# Mutating an antibody against a (2Fe-2S) ferredoxin domain protein

The target was a (2Fe-2S) ferredoxin domain-containing protein from Actinomycetes, possibly a single domain of it.

Target sequence: MSRRGTGPEEPTLTVCRGCCCGRTEKHPEVDHRAQLSALQATGVRVRVVDCLDACERSNVVVVSPSPAGRDAGARPVWLGGVLDVETTTEVAEWVRAGGPGVADPPGFLDLQVFSPSRRTRAEAEL

The binder was an antibody Fv, starting from these heavy and light chains: VH: EVQLVESGGGLVQPGGSLRLSCAASGFTFSSYYMHWVRQATGKGLEWVSGIATQGNTRYPDSVKGRFTISRENAKNSLYLQMNSLRAGDTAVYYCARMGLSPSSPYHVRDVWGQGTTVTVSS VL: DIQMTQSPSTLSASVGDRVTITCRASQSVSDYLAWYQQKPGKAPKLLIYKASNLQSGVPSRFSGSGSGTEFTLTISSLQPDDFATYYCKQSYRGITFGQGTKVEIK

Predicted starting complex, target first:
Amino acid sequence: MSRRGTGPEEPTLTVCRGCCCGRTEKHPEVDHRAQLSALQATGVRVRVVDCLDACERSNVVVVSPSPAGRDAGARPVWLGGVLDVETTTEVAEWVRAGGPGVADPPGFLDLQVFSPSRRTRAEAEL
Amino acid sequence: EVQLVESGGGLVQPGGSLRLSCAASGFTFSSYYMHWVRQATGKGLEWVSGIATQGNTRYPDSVKGRFTISRENAKNSLYLQMNSLRAGDTAVYYCARMGLSPSSPYHVRDVWGQGTTVTVSS
Amino acid sequence: DIQMTQSPSTLSASVGDRVTITCRASQSVSDYLAWYQQKPGKAPKLLIYKASNLQSGVPSRFSGSGSGTEFTLTISSLQPDDFATYYCKQSYRGITFGQGTKVEIK
């Protein structure tokens, strides 16, 4: 059976797991492993990085557009405070629907969007 | 006990302004999305504003540009500034927490206040 | 914007009846659908979230089903406490409530 959500037309997730993202000490009420697993289960490419230099916004998830989304003018979307199951599910559903430039974010996910500094954005190589 | 208590409702003339307040207690206010929902007498429920933990806000077209939601996390308080009021804004206004905290699924999902009445009349 | 249409608008029923209320969305809302109960002079009370999950403290006679554009709230055996107005709510894009369904004693 072919991989779900794979192909050149898909968005990409970048997930911070280091510094202060995914840390039980900072967010003890969050099942950080289950969160990462739920995002990986979408079948899109998930890039796990040590730090996105946005620790005050932990947990941070960046959603990069598919080629179709980029052609429509979309740029990577930075989400902060991705901590509860509902927000995590909204991210998963958004990427399955085509992500930035192809589908609007479901629920209240758009309210988790923030603008990182120019330096942070450049260093993330997105 | 988890509570939301609205205040600031009253009688106001069309074109006037009013500021609603909501005092939260019994939970970590800064960790939750907060909303205002209104209901005119004999009518259904209408969402009028939301504010996220990150500070971003959302409004339906019916109130956009006239209403401003804000929060003071240090005071456990939610606000709704209502300007350019119209007769159609007459309603009971509820403060609401709608959504799960990052904690256990055993927690109560929604918390609503008892409402405060706004009457816009000449 | 997403419109939510409930049916029926009013329903007369007796204690013990099975009651079914439907809610239709103008476009898919996935499972971002909740059901609320409201009694006169009171704030709404959450019954069902994410289409089918029963809120803590809500009696098991309440159940929800559906996804996408069509959703159903069922009360398996109506009790005196259940005479109220019921609202569906989508939260897939913004928030929209249905117009309500009043359940009255027959």

Numbering runs sequentially along each chain, without an antibody scheme. The site on the target included an acidic helix bearing Glu86, Glu90 and Glu93, and a stretch from Asp104 to Gln112 containing the nonpolar Pro106, Phe108 and Leu111. All structures and binding outcomes here were computed, not measured.

## Heavy S31T and light Y92R

Together, heavy S31T and light Y92R increased predicted affinity over the starting design. Light Tyr92 had rested against target Pro106 and shared a backbone hydrogen bond with Gly107. Arginine kept both contacts and added hydrogen bonds to the target backbone at Asp104 and Pro105, a natural role for a long side chain rich in donors.

Heavy Thr31 grazed target Glu29 and Asp84, where serine had made no lasting contact. Elsewhere, heavy Ser103 gained hydrogen bonds to target Glu93, while heavy Arg109 lost its salt bridge to target Glu86. Neither mutation was tested alone, and both passed into the current lead.

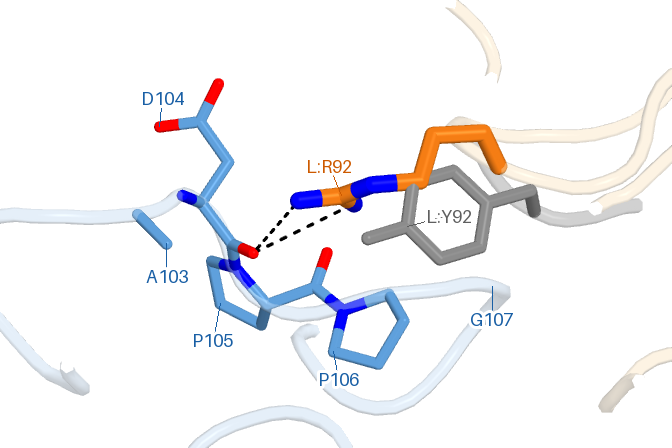
Light Y92R is shown beside target Asp104 to Gly107, with the old side chain gray, the new one orange and the target blue. In every panel, a dashed line is a polar contact in that particular model; the discussion ignores those that don't recur across predictions.

## Heavy R58K and Y106Q

The variant with heavy R58K and Y106Q was predicted to bind more weakly than the current lead. Lysine preserved arginine's salt bridge to target Asp110 and its packing against Phe108 and Leu111. Heavy Tyr106, however, had lain against target Val85 and Glu86, and glutamine found no stable partner. The lost aromatic packing was the likelier cause, and neither mutation was kept.

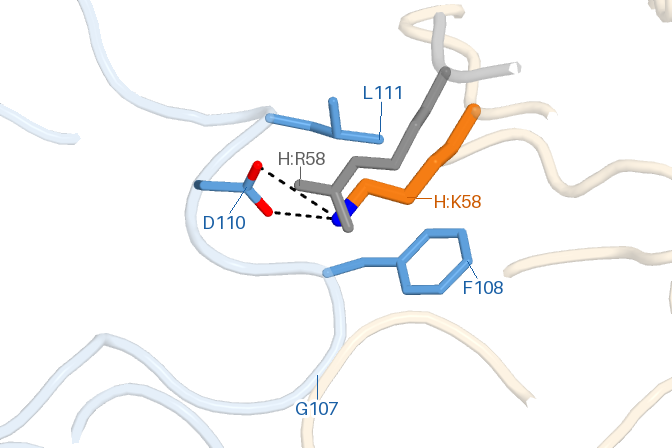
Heavy R58K is shown with target Phe108, Asp110 and Leu111.

## Heavy P102V and light Y32W

Predicted affinity was higher with heavy P102V and light Y32W. Heavy Pro102 had only brushed target Glu93, whereas valine settled against Glu86 and Thr89 on the helix. Light Tyr32 had hydrogen-bonded to target Glu93 and touched Pro106. Tryptophan gave up that bond but spread its larger ring across target Glu90, Glu93, Pro106 and Gly107.

Glutamate has a nonpolar stem, so even an acidic helix offers a packing surface. Broader packing plausibly outweighed the lost hydrogen bonds, which included those from heavy Ser103 to target Glu93. This variant became the current lead.

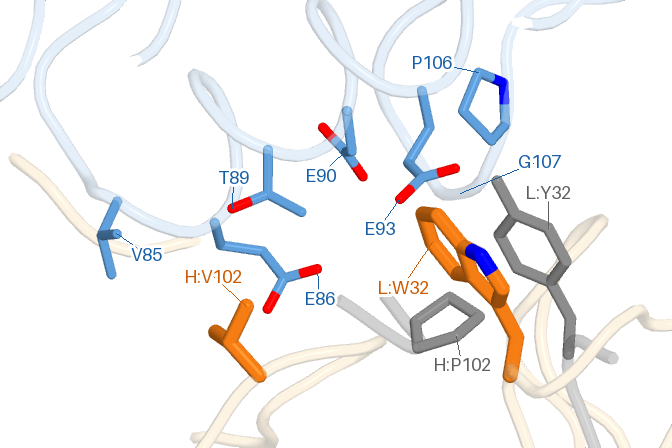
Light Y32W and heavy P102V are shown with target Glu86, Thr89, Glu90, Glu93 and Pro106.

## Heavy V108Y and light W32Y

Combining heavy V108Y with light W32Y gave a far poorer predicted binder, which was dropped. Heavy Val108 had no persistent target contact, while light Trp32 had bridged the target's helix and Pro106 loop. The variant could not be placed reliably on the target, so its contacts offered no explanation.

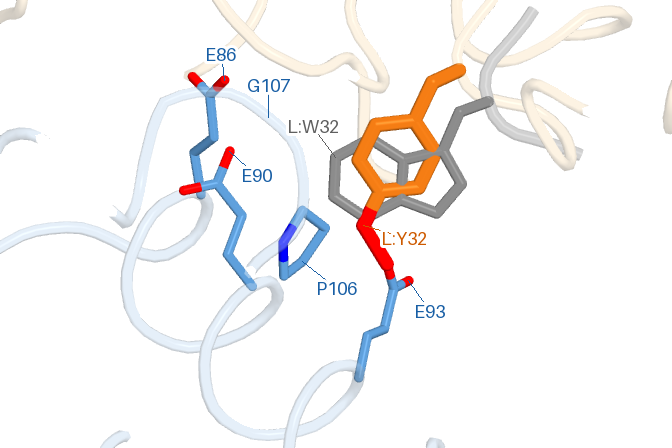
Light W32Y is shown with target Glu90, Glu93 and Pro106.

## Heavy S104P and light W32Y

With heavy S104P and light W32Y, predicted affinity decreased sharply, and the current lead stood. No dependable binding geometry emerged. Heavy Ser104 had not steadily engaged the target, but proline restricts the backbone and might have reshaped CDR-H3, compounding the loss of tryptophan's broad ring.

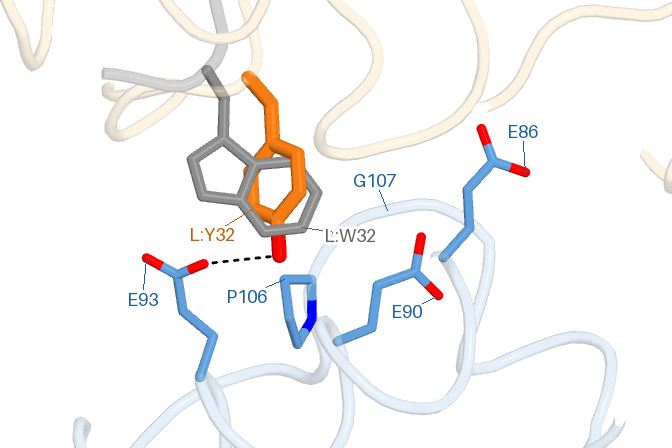
Light W32Y appears beside target Glu93, Pro106 and Gly107.

## Light W32Y and R92Y

Light W32Y and R92Y, which restored the starting light chain, made predicted affinity much lower. Light Tyr92 matched arginine's contacts in the current lead, with target Pro106 and Gly107. Light Tyr32 regained its hydrogen bond to target Glu93 but did not cover Glu90, and heavy Tyr33 also lost its hold on that glutamate. This suggested that contact around target Glu90 mattered more than the recovered bond. Both reversions were discarded.

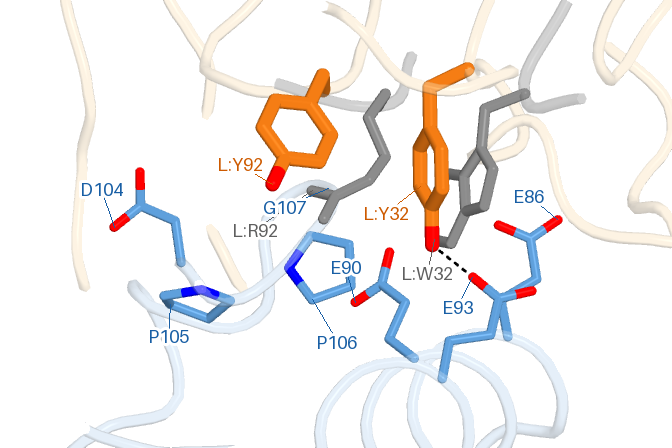
Light W32Y and R92Y are shown with target Glu90, Glu93, Pro106 and Gly107.

## Heavy L100P and light W32Y

A variant carrying heavy L100P and light W32Y was predicted to bind far more weakly and was set aside. Heavy Leu100 had made a backbone hydrogen bond to target Glu86 and packed against Glu86, Gly107 and Phe108. Proline, which lacks a backbone NH, lost that bond and touched only target Glu86 and Glu90. Light Tyr32 retained just the contact with target Pro106, so either mutation could have contributed.

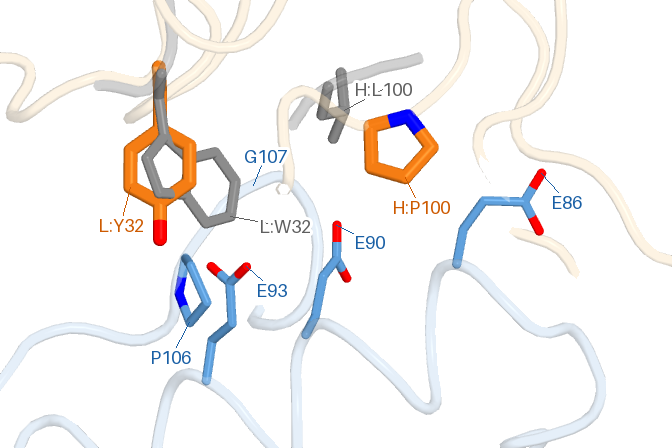
Light W32Y and heavy L100P are shown near target Glu86, Glu90 and Pro106, with the old binder laid onto the new pose.

## Heavy T53V and R58K

Heavy T53V with R58K greatly decreased predicted affinity, leaving the current lead unchanged. Heavy Thr53 had hydrogen-bonded to target Gln112 through both backbone and side chain. Valine, similar in shape but lacking the hydroxyl, lost those bonds and merely skimmed target Leu83 and Asp84. Heavy Lys58 kept the salt bridge to target Asp110 and gained packing against Phe108, but lacked arginine's bond to the Gly107 backbone. The missing hydrogen bonds were a plausible cause.

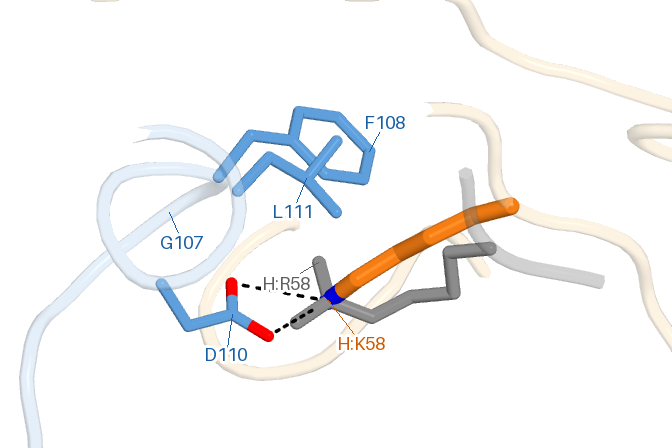
Heavy R58K appears with target Gly107, Phe108 and Asp110.

## Heavy Q54N and R58Y

Predicted affinity was far lower after heavy Q54N and R58Y, and neither was retained. Heavy Gln54 had hydrogen-bonded to target Arg57 and lain against Gly80 and Gly81, while heavy Arg58 had paired with target Asp110. The new complex was too uncertain to interpret, although asparagine has a shorter reach and tyrosine cannot supply a positive charge.

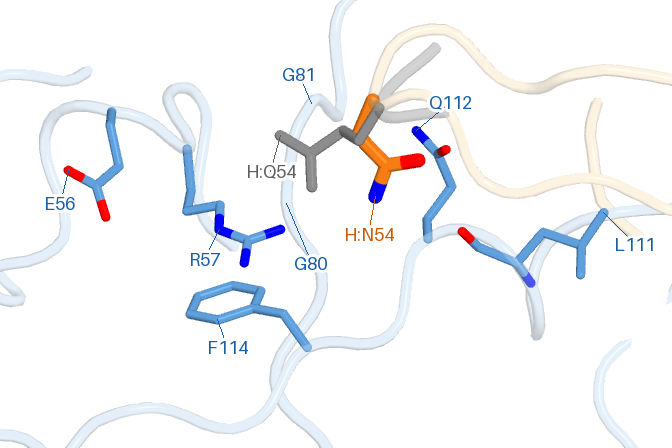
Heavy Q54N is shown near target Arg57, Gly80 and Gly81, with the variant laid onto the earlier design's pose.

## Heavy L100M and light R93Y

Heavy L100M and light R93Y produced a much poorer predicted binder. Methionine held the backbone hydrogen bond to target Glu86 but lost leucine's packing against Glu86, Gly107 and Phe108. Light Tyr93 touched target Asp104 without replacing arginine's salt bridge to it. Branched shape at one position and charge at the other may both have mattered. The current lead was kept.

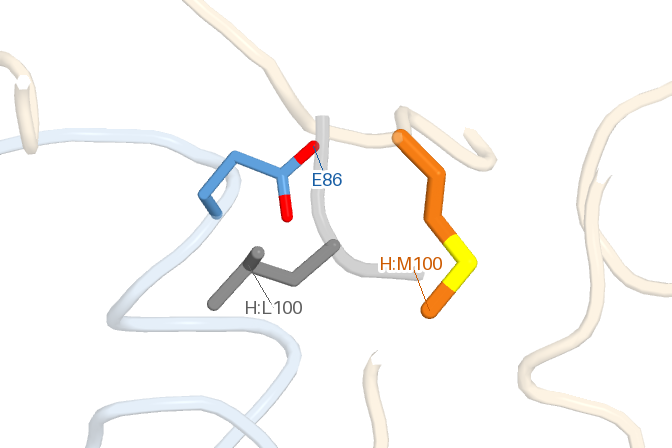
Heavy L100M is shown beside target Glu86, with the old binder laid onto the new pose.

## Heavy Y33N and light W32Y

With heavy Y33N and light W32Y, the antibody was predicted to bind much more weakly, so the pair was dropped. Heavy Tyr33 had packed against target Glu86, Glu90, Phe108 and Gln112 and hydrogen-bonded to Thr87 and Glu90. Shrinking both aromatic residues probably removed considerable contact surface, but there was no trustworthy structure to confirm it.

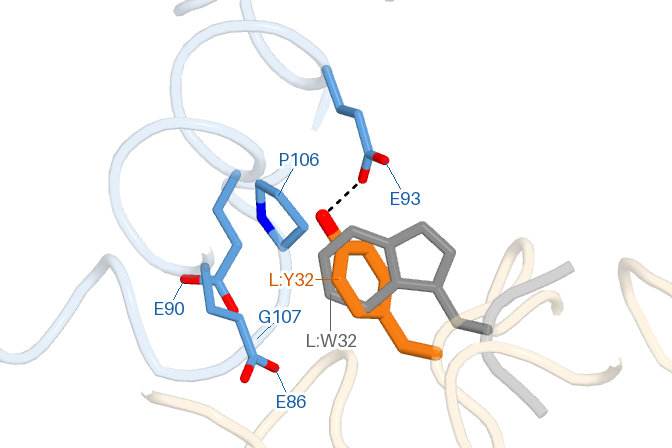
Light W32Y is drawn with target Glu86, Glu90, Glu93 and Pro106.

## Heavy I51F and light R93W

Pairing heavy I51F with light R93W decreased predicted affinity steeply, and the current lead remained. Heavy Ile51 had made only glancing contact with target Phe108. Phenylalanine might have crowded its surroundings, and tryptophan at light position 93 removed the charge facing target Asp104. Both ideas stayed tentative because the binding mode was unresolved.

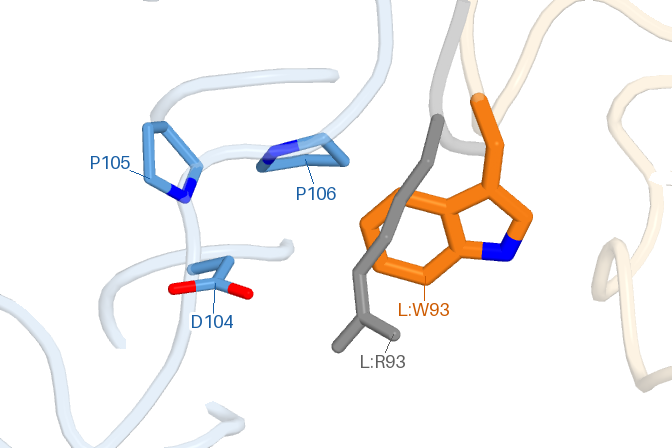
Light R93W is shown with target Asp104, Pro105 and Pro106.

## Light W32I and S91Q

The light W32I and S91Q variant was a far poorer predicted binder and was not adopted. Isoleucine lacks the flat face that tryptophan had laid across the target, and glutamine may have been too large where light Ser91 had just reached target Gly107. No reliable placement was available to distinguish these possibilities.

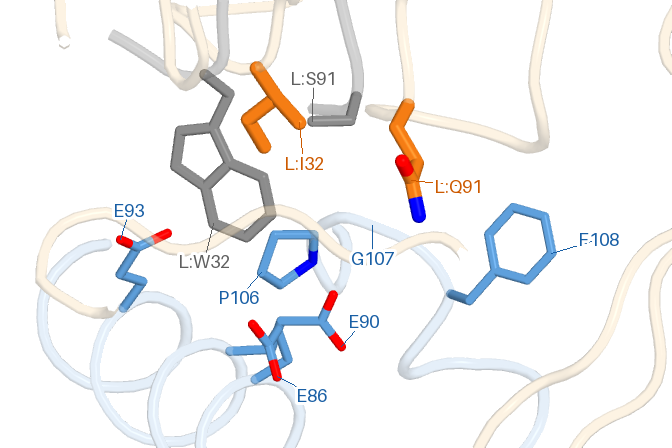
Light W32I and S91Q are shown with target Glu90, Glu93, Pro106 and Gly107.

## Heavy Y33N and Q54E

Heavy Y33N together with Q54E gave much lower predicted affinity, and neither was carried forward. Glutamate could in principle have paired with target Arg57, glutamine's former partner, but it also added negative charge near an acidic site. Asparagine removed the ring that had spanned target Glu90 and Phe108. With the variant's position uncertain, neither effect could be established.

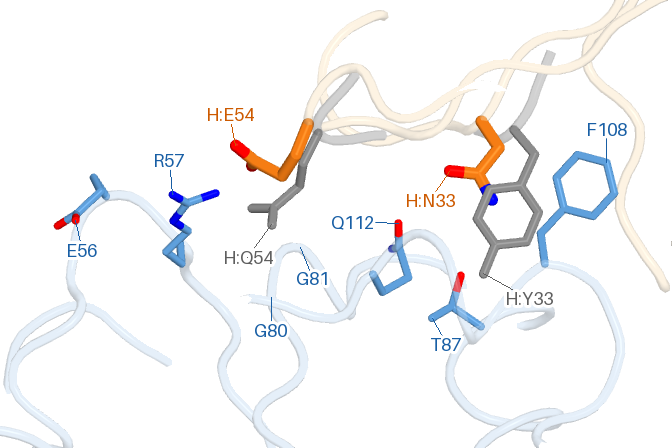
Heavy Y33N and Q54E are shown with target Arg57, Thr87, Phe108 and Gln112.

## Heavy S31T and P102V with light Y32W and Y92R

The best design overall carried these four mutations and was predicted to bind far more tightly than the start, with a confidently modelled interface.

Final sequence: VH: EVQLVESGGGLVQPGGSLRLSCAASGFTFSTYYMHWVRQATGKGLEWVSGIATQGNTRYPDSVKGRFTISRENAKNSLYLQMNSLRAGDTAVYYCARMGLSVSSPYHVRDVWGQGTTVTVSS VL: DIQMTQSPSTLSASVGDRVTITCRASQSVSDWLAWYQQKPGKAPKLLIYKASNLQSGVPSRFSGSGSGTEFTLTISSLQPDDFATYYCKQSRRGITFGQGTKVEIK

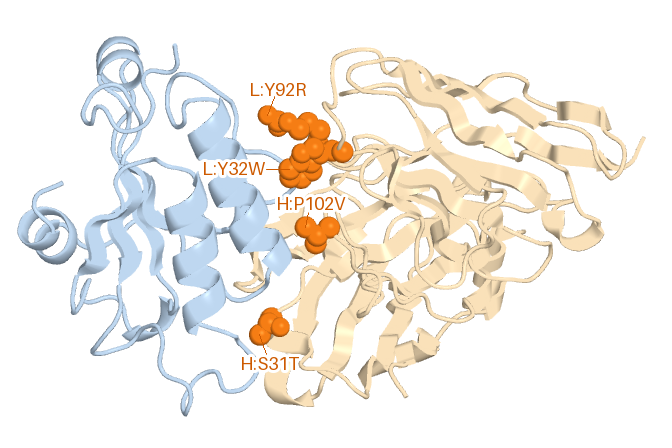
The whole final complex is shown with the target pale blue, the binder pale orange and the side chains that differ from the start as orange spheres.

## What the predictions favored

The predictions favored large aromatic residues linking the target's acidic helix to its Pro106 to Phe108 loop: tryptophan at light position 32 and tyrosine at heavy 33. Branched nonpolar side chains, heavy Leu100 and Val102, suited the surface around target Glu86.

Around this core, the favored design paired heavy Arg58 with target Asp110, heavy Arg109 with target Asp84, and light Arg93 with target Asp104. Light Arg92 lay against target Pro106, while the polar heavy Thr53 and Gln54 hydrogen-bonded to target Gln112 and Arg57, respectively.

Because mutations came in pairs, these individual preferences remained inferences. The predictions argued against shrinking either central aromatic residue, replacing heavy Arg58 or light Arg93, removing the hydroxyl at heavy 53, exchanging heavy Leu100, or introducing proline at heavy 104.